Design review: a minibinder for a bacterial phage tail protein

The target is a phage tail protein from bacteria, and the sequence used here may be a single domain of it.

Target sequence: MALVTDNKDAEGLGRVKVKFPWLDESDESHWARIVTPMAGKDCGLYLLPEVGDEVLIAFEQGSVDHPYVLGSLWNGVDKPPDANADGKNNHRFLKSRSGHMVRLDDTEGAEKIQIIDKSGKNNITIATADNSITIHAAGNVKVEAQGKLTLTGAGVEITSTAAVAIKASQDINVTASGQASIKGSLINLN

The binder is a 66-residue minibinder that meets the target with two helices.

Starting design: GRRGRPPTEEEYRRFQEKQERTFRRLLEEIRRRQENGYRLSPAEIAHLFEEFRLFYERDYRRLVEQ

Co-folded model of the target and the binder:
């Protein structure tokens, strides 16, 4: 069981420097390679331990000069972001240091996939129970394509508490097989 | 077959003093964890002493091989 003392590997090899806190001050700290579920050429799971994190160490053939990080450990000081207090194990997630989250919620009857920022106010939710996808922002949402943007559905509703602007450099075509209704206090036609 | 030279009396004394300091620090680390609301199991304590033994053996090899 060791502590991470540095995570800025000058060789850029995704290593962390580790030291057992009980070692003598004359003992050197070692750069350790990190065991990760996938590590290929310019790909893999890139989640460096933070400085001060507790890590589990293996030594190659008992050589303490060649440590490998097997993984990180929560403890009585650095506790996990969830305690599974109800015993149901319904929340599975990656949570960053500042609090951003990618979350799988397996709550029966309310299953969902979420991307949530640290504030909790901005999110993308895929809800299995009602077959919906929701994008919510406390500020702005921008959708931009360099190619064609297509919206297709059984109905399309656009609502604004302020203005709606529709602009094209060329044609605007509006067609209904039923009624087309345009109402305003003022309607300007060229 | 490797051959080491006998350590001098001073080299051996420094080695022993280092091991004693290290062992005391290990006992303090165990105590610190318990005081921070995380009790170590007997297996976890045994693992820490095994780590200490590996470093002891490295230091002993360095003492007798040079």
């Amino acid at each position: 069981m060791a502590l991470v003392t540095d995570n800025k590997d000058a060789e850029g090899l995704g290593r962390v420097k580790v030291k057992f806190p009980w070692l003598d001050e004359s003992d050197e700290s070692h750069w350790a390679r990190i065991v990760t579920p996938m590590a290929g050429k310019d790909c893999g799971l890139y989640l460096l331990p933070e400085v001060g994190d507790e890590v589990l160490i293996a030594f190659e053939q008992g050589s303490v000069d060649h440590p490998y990080v097997l993984g990180s450990l929560w403890n009585g000081v650095d506790k996990p972001p969830d305690a599974n207090a109800d015993g149901k194990n319904n929340h599975r997630f990656l949570k960053s240091r500042s609090g951003h989250m990618v979350r799988l919620d397996d709550t029966e009857g309310a299953e969902k996939i979420q991307i949530i920022d640290k504030s909790g106010k901005n999110n993308i939710t895929i809800a299995t129970a009602d077959n919906s996808i929701t994008i919510h922002a406390a500020g702005n949402v921008k959708v931009e394509a360099q190619g064609k943007l297509t919206l297709t559905g059984a109905g399309v509703e656009i609502t604004s508490t302020a203005a709606v602007a529709i602009k094209a450099s060329q044609d605007i075509n509006v067609t209904a097989s039923g009624q087309a209704s345009i109402k305003g206090s003022l309607i300007n036609l060229n | 077959g490797r051959r080491g030279r006998p350590p001098t009396e001073e080299e051996y004394r420094r080695f022993q003093e280092k091991q004693e300091r290290t062992f005391r620090r290990l006992l303090e680390e165990i105590r610190r964890r318990q005081e921070n609301g995380y009790r170590l199991s007997p297996a976890e304590i045994a693992h820490l002493f095994e780590e200490f033994r590996l470093f002891y053996e490295r230091d002993y090899r360095r003492l007798v091989e040079q």

The site includes a target loop running from Phe20 to Glu28, which begins with the hydrophobic Phe20, Pro21, Trp22 and Leu23 and continues through the acidic Asp24, Glu25, Asp27 and Glu28. The target also contributes Met1, the strand residues Glu54, Leu56, Ile57 and Phe59, and a loop carrying Gly62, Val64 and Asp65. At the start, the binder's first helix lies along the Trp22 loop, while its second reaches Met1, Phe20, Trp22, Phe59 and Val64.

All structures and outcomes here are computed from models of the complex, and none is measured. Each mutant is made from, and compared with, the best design so far, called the baseline.

1. R62K ranks about level with the baseline. Binder Arg62, on the second helix, forms a salt bridge with target Asp65, whereas lysine keeps the charge but finds no lasting partner. The bridge seems to contribute little, as is common for ion pairs exposed to water. The baseline is unchanged.

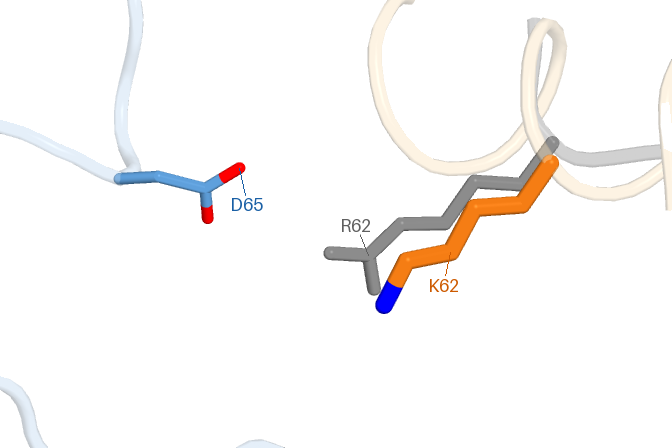
R62K beside target Asp65, with the old side chain in gray, the new one in orange and target residues in blue. Throughout, dashed lines are the polar contacts of just the one model drawn; the discussion ignores those that don't recur across predictions.

2. E29R/R33A/L54F is computed to be unfavorable. In the baseline, binder Glu29 rests on target Pro21, Arg33 pairs with target Glu54, and Leu54 lies against target Phe59. The swaps reverse a charge, remove a salt-bridging side chain and enlarge a hydrophobic one. The mutant cannot be placed reliably on the target, so its contacts are unknown and no single swap can be blamed. It is set aside.

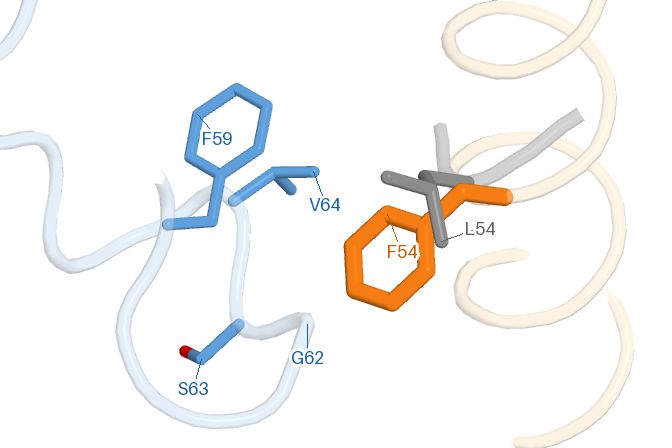
L54F laid onto the baseline's pose, with target Phe59, Gly62, Ser63 and Val64.

3. E51R ranks far lower. Binder Glu51, on the second helix, sits against target Phe20 and Trp22 and hydrogen-bonds to the backbone of Met1. No dependable model of the complex emerges with arginine. A long, positively charged side chain is probably hard to accommodate among these aromatic rings, and Glu51 stays for this round.

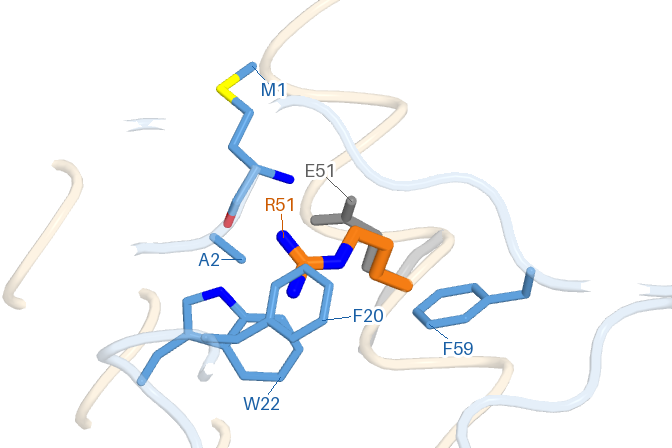
E51R superimposed on the baseline's pose, near target Met1, Phe20, Trp22 and Phe59.

4. R25W is predicted to be very damaging. From the first helix, binder Arg25 lies on target Trp22 and hydrogen-bonds to the backbone of Pro21 and Leu23. The mutant's position on the target is uncertain, but tryptophan presumably lacks the reach and the array of donors that let arginine hold this loop's backbone. The swap is dropped.

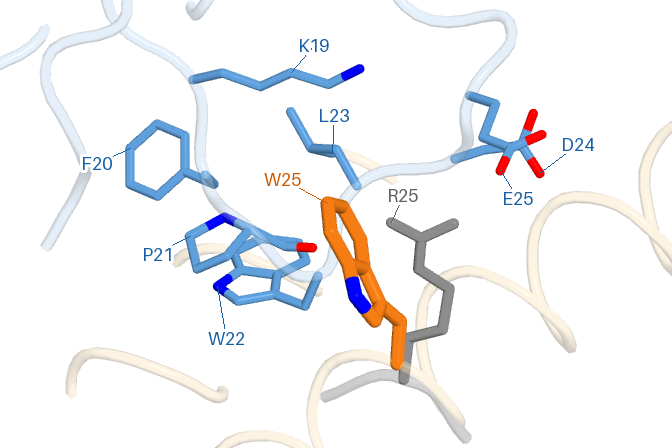
R25W laid onto the baseline's pose, beside the target segment from Lys19 to Glu25.

5. E51V is computed to be strongly favorable. Binder Val51 gives up the glutamate's hydrogen bond to target Met1, keeps the contacts with Phe20 and Trp22, and adds Phe59. Nearby, binder Leu54 shifts from target Phe59 to Val64, and binder Phe55 leaves target Trp22. The likely explanation is that a compact nonpolar side chain fits this aromatic pocket without the cost of burying a charge, which also agrees with the arginine result. This mutant becomes the baseline.

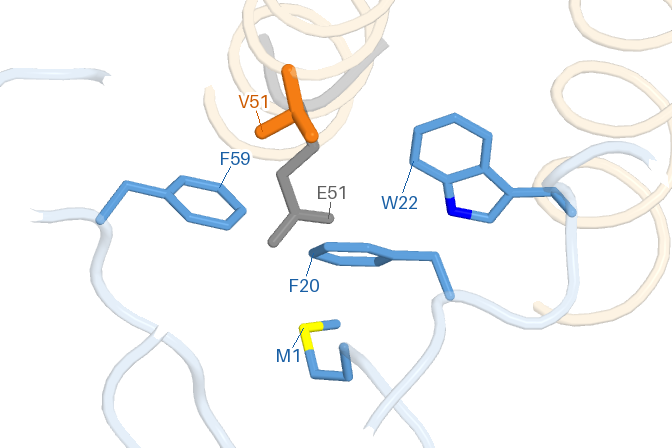
E51V among target Met1, Phe20, Trp22 and Phe59.

6. R62N is predicted to be tolerated, with no real gain. The short, neutral asparagine loses the salt bridge to target Asp65 and makes no regular contact of its own, while binder Tyr38 picks up target Trp74. Together with the lysine result, this suggests that position 62 needs neither the bridge nor the charge. The baseline keeps Arg62.

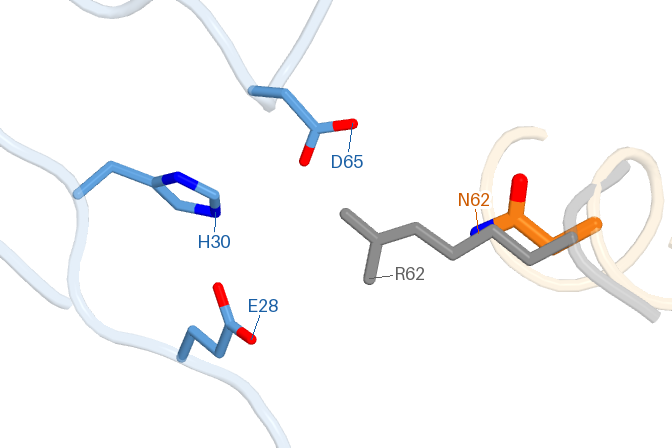
R62N with target Glu28, His30 and Asp65.

7. H47Y is expected to help. Binder His47, on the second helix, has no consistent contact with the target. Tyrosine reaches target Met1 and Leu56 and hydrogen-bonds to the backbone of Ile57. Binder Glu44 also settles against target Met1, and binder Leu54 now touches target Phe59 and Gly62. The longer ring, with its polar tip, appears well suited to hydrophobic surface bordered by an available strand backbone. Tyr47 is carried forward.

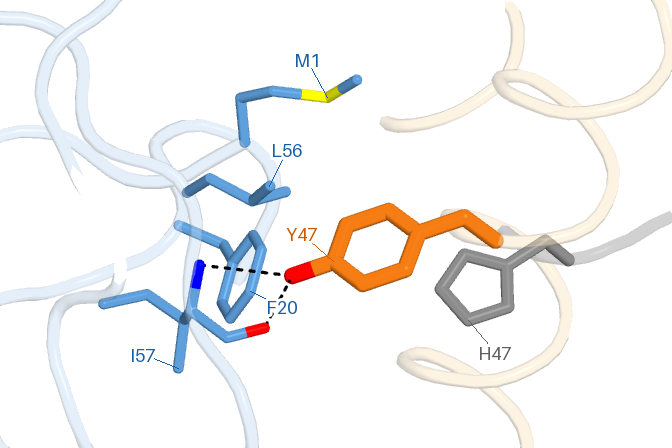
H47Y with target Met1, Phe20, Leu56 and Ile57.

8. E29D/V51M/F52N is predicted to destabilize the complex severely. In this baseline, binder Glu29, Val51 and Phe52 all touch target Trp22, and Val51 also meets Phe20 and Phe59. The swaps shorten the first, lengthen the second and make the third small and polar. No trustworthy binding arrangement is found. Disrupted packing around Trp22 is a plausible cause, though the swaps cannot be separated, and none is kept.

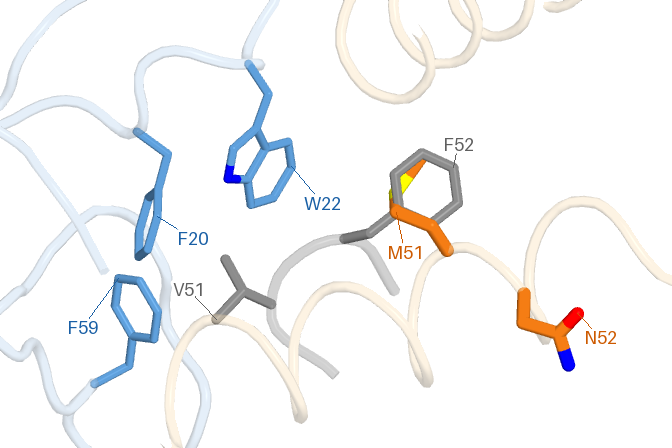
V51M and F52N superimposed on the baseline's pose, with target Phe20, Trp22 and Phe59.

9. R25Y/E29A/F55L ranks much lower. Binder Tyr25 and Ala29 still touch target Trp22, but Arg25's hydrogen bonds to the loop backbone are gone. Binder Leu55 keeps target Leu23 and Val64 while trading Phe20 for Trp22. Binder Thr22 also loses target Leu23, and binder Leu54 loses target Phe59. The result echoes R25W and suggests that an aromatic ring cannot replace the backbone bonds, although the other swaps may share the blame. The baseline stands.

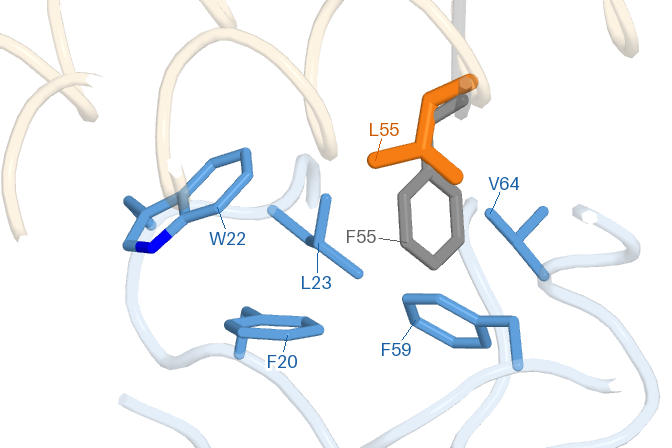
F55L with target Phe20, Trp22, Leu23, Phe59 and Val64.

10. K18M/R25K/L26F is expected to hurt badly. Binder Met18 loses both the lysine's salt bridge to target Asp27 and its contact with Asp24. Binder Lys25 and Phe26 remain on target Trp22, but the backbone hydrogen bonds from position 25 disappear. Binder Arg21 releases target Asp24, and binder Thr22 comes away from target Trp22 and Leu23. New contacts, from binder Glu29 to target Pro21 and binder Leu48 to target Trp22, do not compensate. The first helix seems to loosen its polar hold on the loop, and the mutant is discarded.

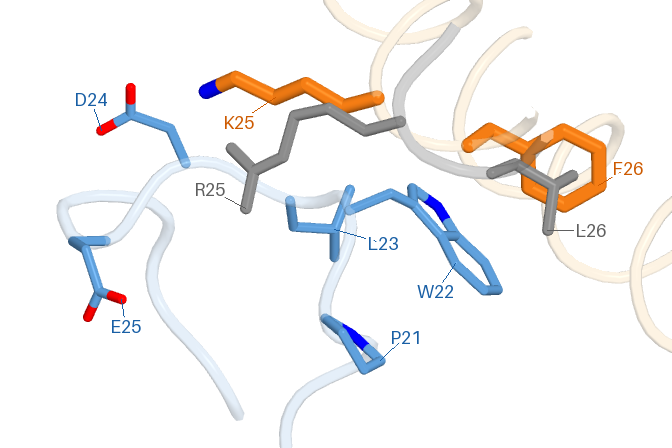
R25K and L26F alongside target Pro21, Trp22, Leu23, Asp24 and Glu25.

11. F55Y is computed to be roughly neutral. Binder Tyr55 lies against target Phe20, Leu23 and Val64 just as phenylalanine does. The added hydroxyl apparently has room but gains no hydrogen bond to the target. The baseline retains Phe55.

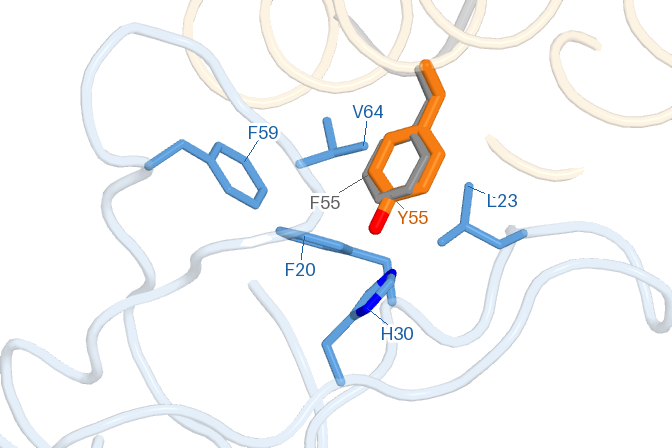
F55Y among target Phe20, Leu23, His30, Phe59 and Val64.

12. P6I/E29Y/F55Y is predicted to be advantageous. Binder position 6, in a loop, stays clear of the target as either proline or isoleucine. Binder Tyr29 covers target Pro21 as well as Trp22, where glutamate touched only Trp22, and binder Tyr55 keeps target Leu23 and Val64 but leaves Phe20. Elsewhere, binder Tyr47 gains target Phe20, Leu48 gains target Trp22, and Arg62 pairs with target Glu28. Since F55Y alone makes little difference and aromatic rings pack well against proline, E29Y is the likeliest contributor, but it is never tested alone. All three swaps enter the baseline.

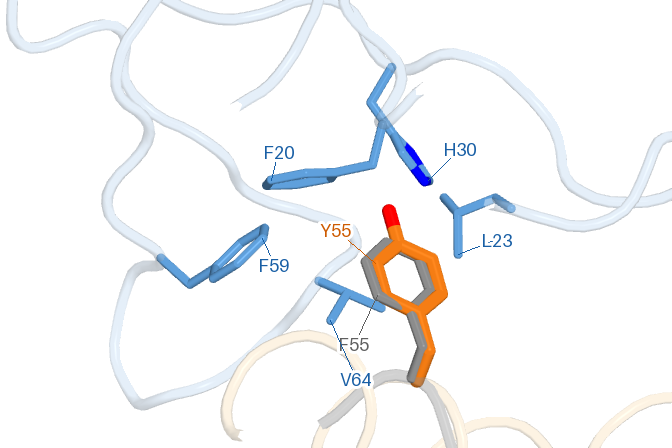
The F55Y swap of this mutant, with target Phe20, Leu23, His30, Phe59 and Val64.

13. K18T/L54Q/D59N ranks lower. Binder Thr18 still touches target Asp24 but loses the salt bridge to Asp27. Binder Gln54 keeps only target Gly62, giving up leucine's contacts with Phe59 and Val64. Binder Asn59 replaces a like-charge approach to target Asp27 with a hydrogen bond, and binder Tyr38 gains target Trp74 and Gly76. The losses at 18 and 54 may outweigh what looks like better chemistry at 59. The baseline is unchanged.

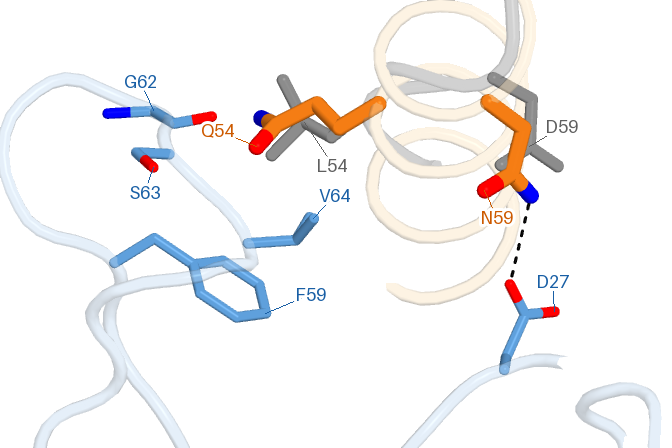
L54Q and D59N with target Asp27, Phe59, Gly62 and Val64.

14. L48H/V51M/L54Q is computed to be highly unfavorable. Binder Leu48 lies against target Met1, Phe20 and Trp22. Histidine stays on Met1 and Phe20 and forms hydrogen bonds to Trp22 and the Met1 backbone. Binder Met51 has the same partners as valine, while Gln54 only grazes target Phe59, Gly62 and Val64. Binder Thr22 loses target Leu23, and Arg62 loses target Glu28. The new hydrogen bonds probably do not repay the cost of putting polar groups on a hydrophobic patch, and the contacts leave methionine's role unclear. None of these swaps is adopted.

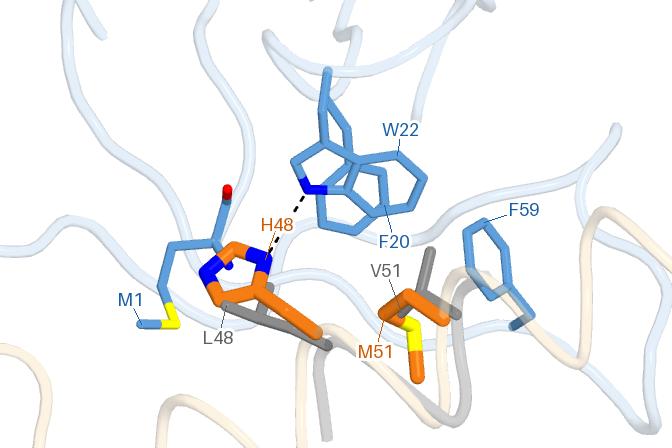
L48H and V51M with target Met1, Phe20, Trp22 and Phe59.

15. R58A ranks about the same as the baseline. Binder Arg58 forms salt bridges with target Asp27, Glu28 and Asp65 and rests on Val64. Alanine merely brushes Val64, and binder Arg62 also loses target Glu28. The contacts alone would suggest a penalty, so these ion pairs may be worth little once the cost of shedding water is paid. Arg58 stays.

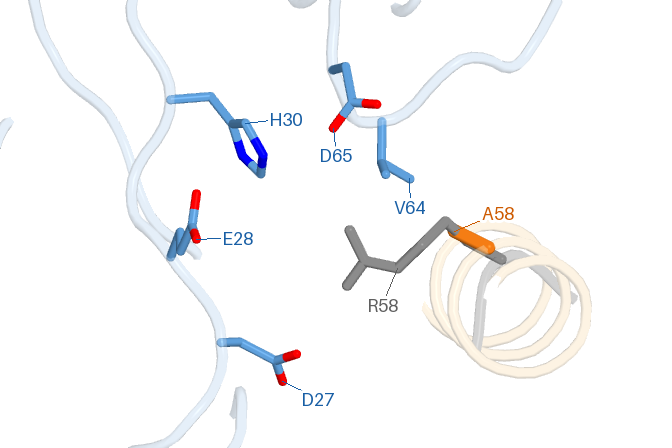
R58A with target Asp27, Glu28, His30, Val64 and Asp65.

16. R21K/L26G/Y29R is predicted to be very damaging. In the baseline, binder Arg21 pairs with target Asp24, Leu26 touches target Trp22, and Tyr29 covers target Pro21 and Trp22. The mutant has no reliable placement on the target. Glycine removes a hydrophobic side chain and may weaken the first helix, while arginine displaces the ring at 29, but their separate effects are unknown. The mutant is not kept.

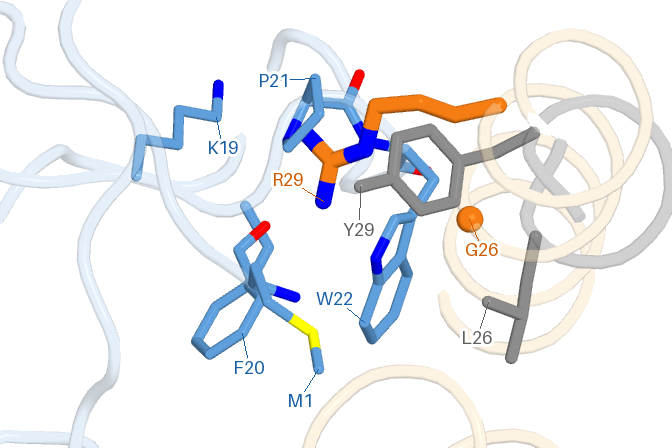
Y29R and L26G laid onto the baseline's pose, with target Met1, Phe20, Pro21 and Trp22.

The best design overall is mutant 12, which differs from the start by P6I/E29Y/H47Y/E51V/F55Y. It ranks far higher than the starting design, and its interface is predicted with confidence.

Final design: GRRGRIPTEEEYRRFQEKQERTFRRLLEYIRRRQENGYRLSPAEIAYLFEVFRLYYERDYRRLVEQ

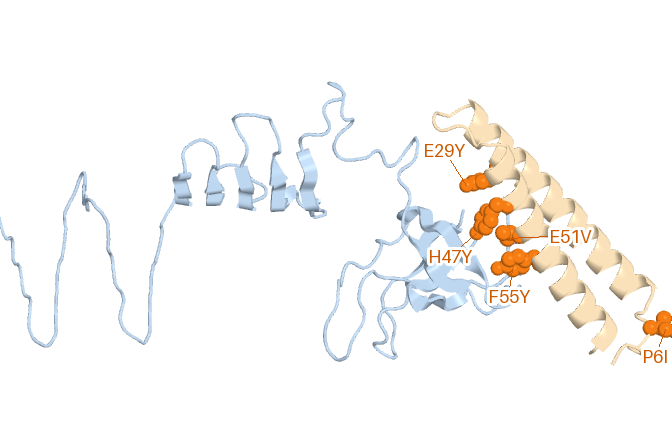
The whole final complex, with the target in pale blue, the binder in pale orange and the side chains that differ from the start as orange spheres.

For this target, the predictions favor close nonpolar packing around its Phe20, Trp22 and Phe59. The clearest single gains on the binder come from a small hydrophobic residue, valine, at 51 and from tyrosine at 47, which combines packing with a hydrogen bond to the backbone of target Ile57. Arginine is preferred at binder position 25, where it bonds to the backbone of the Trp22 loop, and every mutant replacing it ranks far lower. Binder position 55 accepts phenylalanine or tyrosine.

Evidence from combined swaps is less certain, but it favors tyrosine at binder position 29, leucine at 26, 48 and 54, and phenylalanine at 52. It also supports keeping Lys18 and Arg21 opposite the target's Asp27 and Asp24. The salt bridges from binder Arg58 and Arg62 appear dispensable when either is changed alone. The predictions argue against a charge at binder position 51 and an aromatic ring at 25 and, more tentatively, against methionine at 51, glycine at 26, and polar side chains at 48, 52 or 54.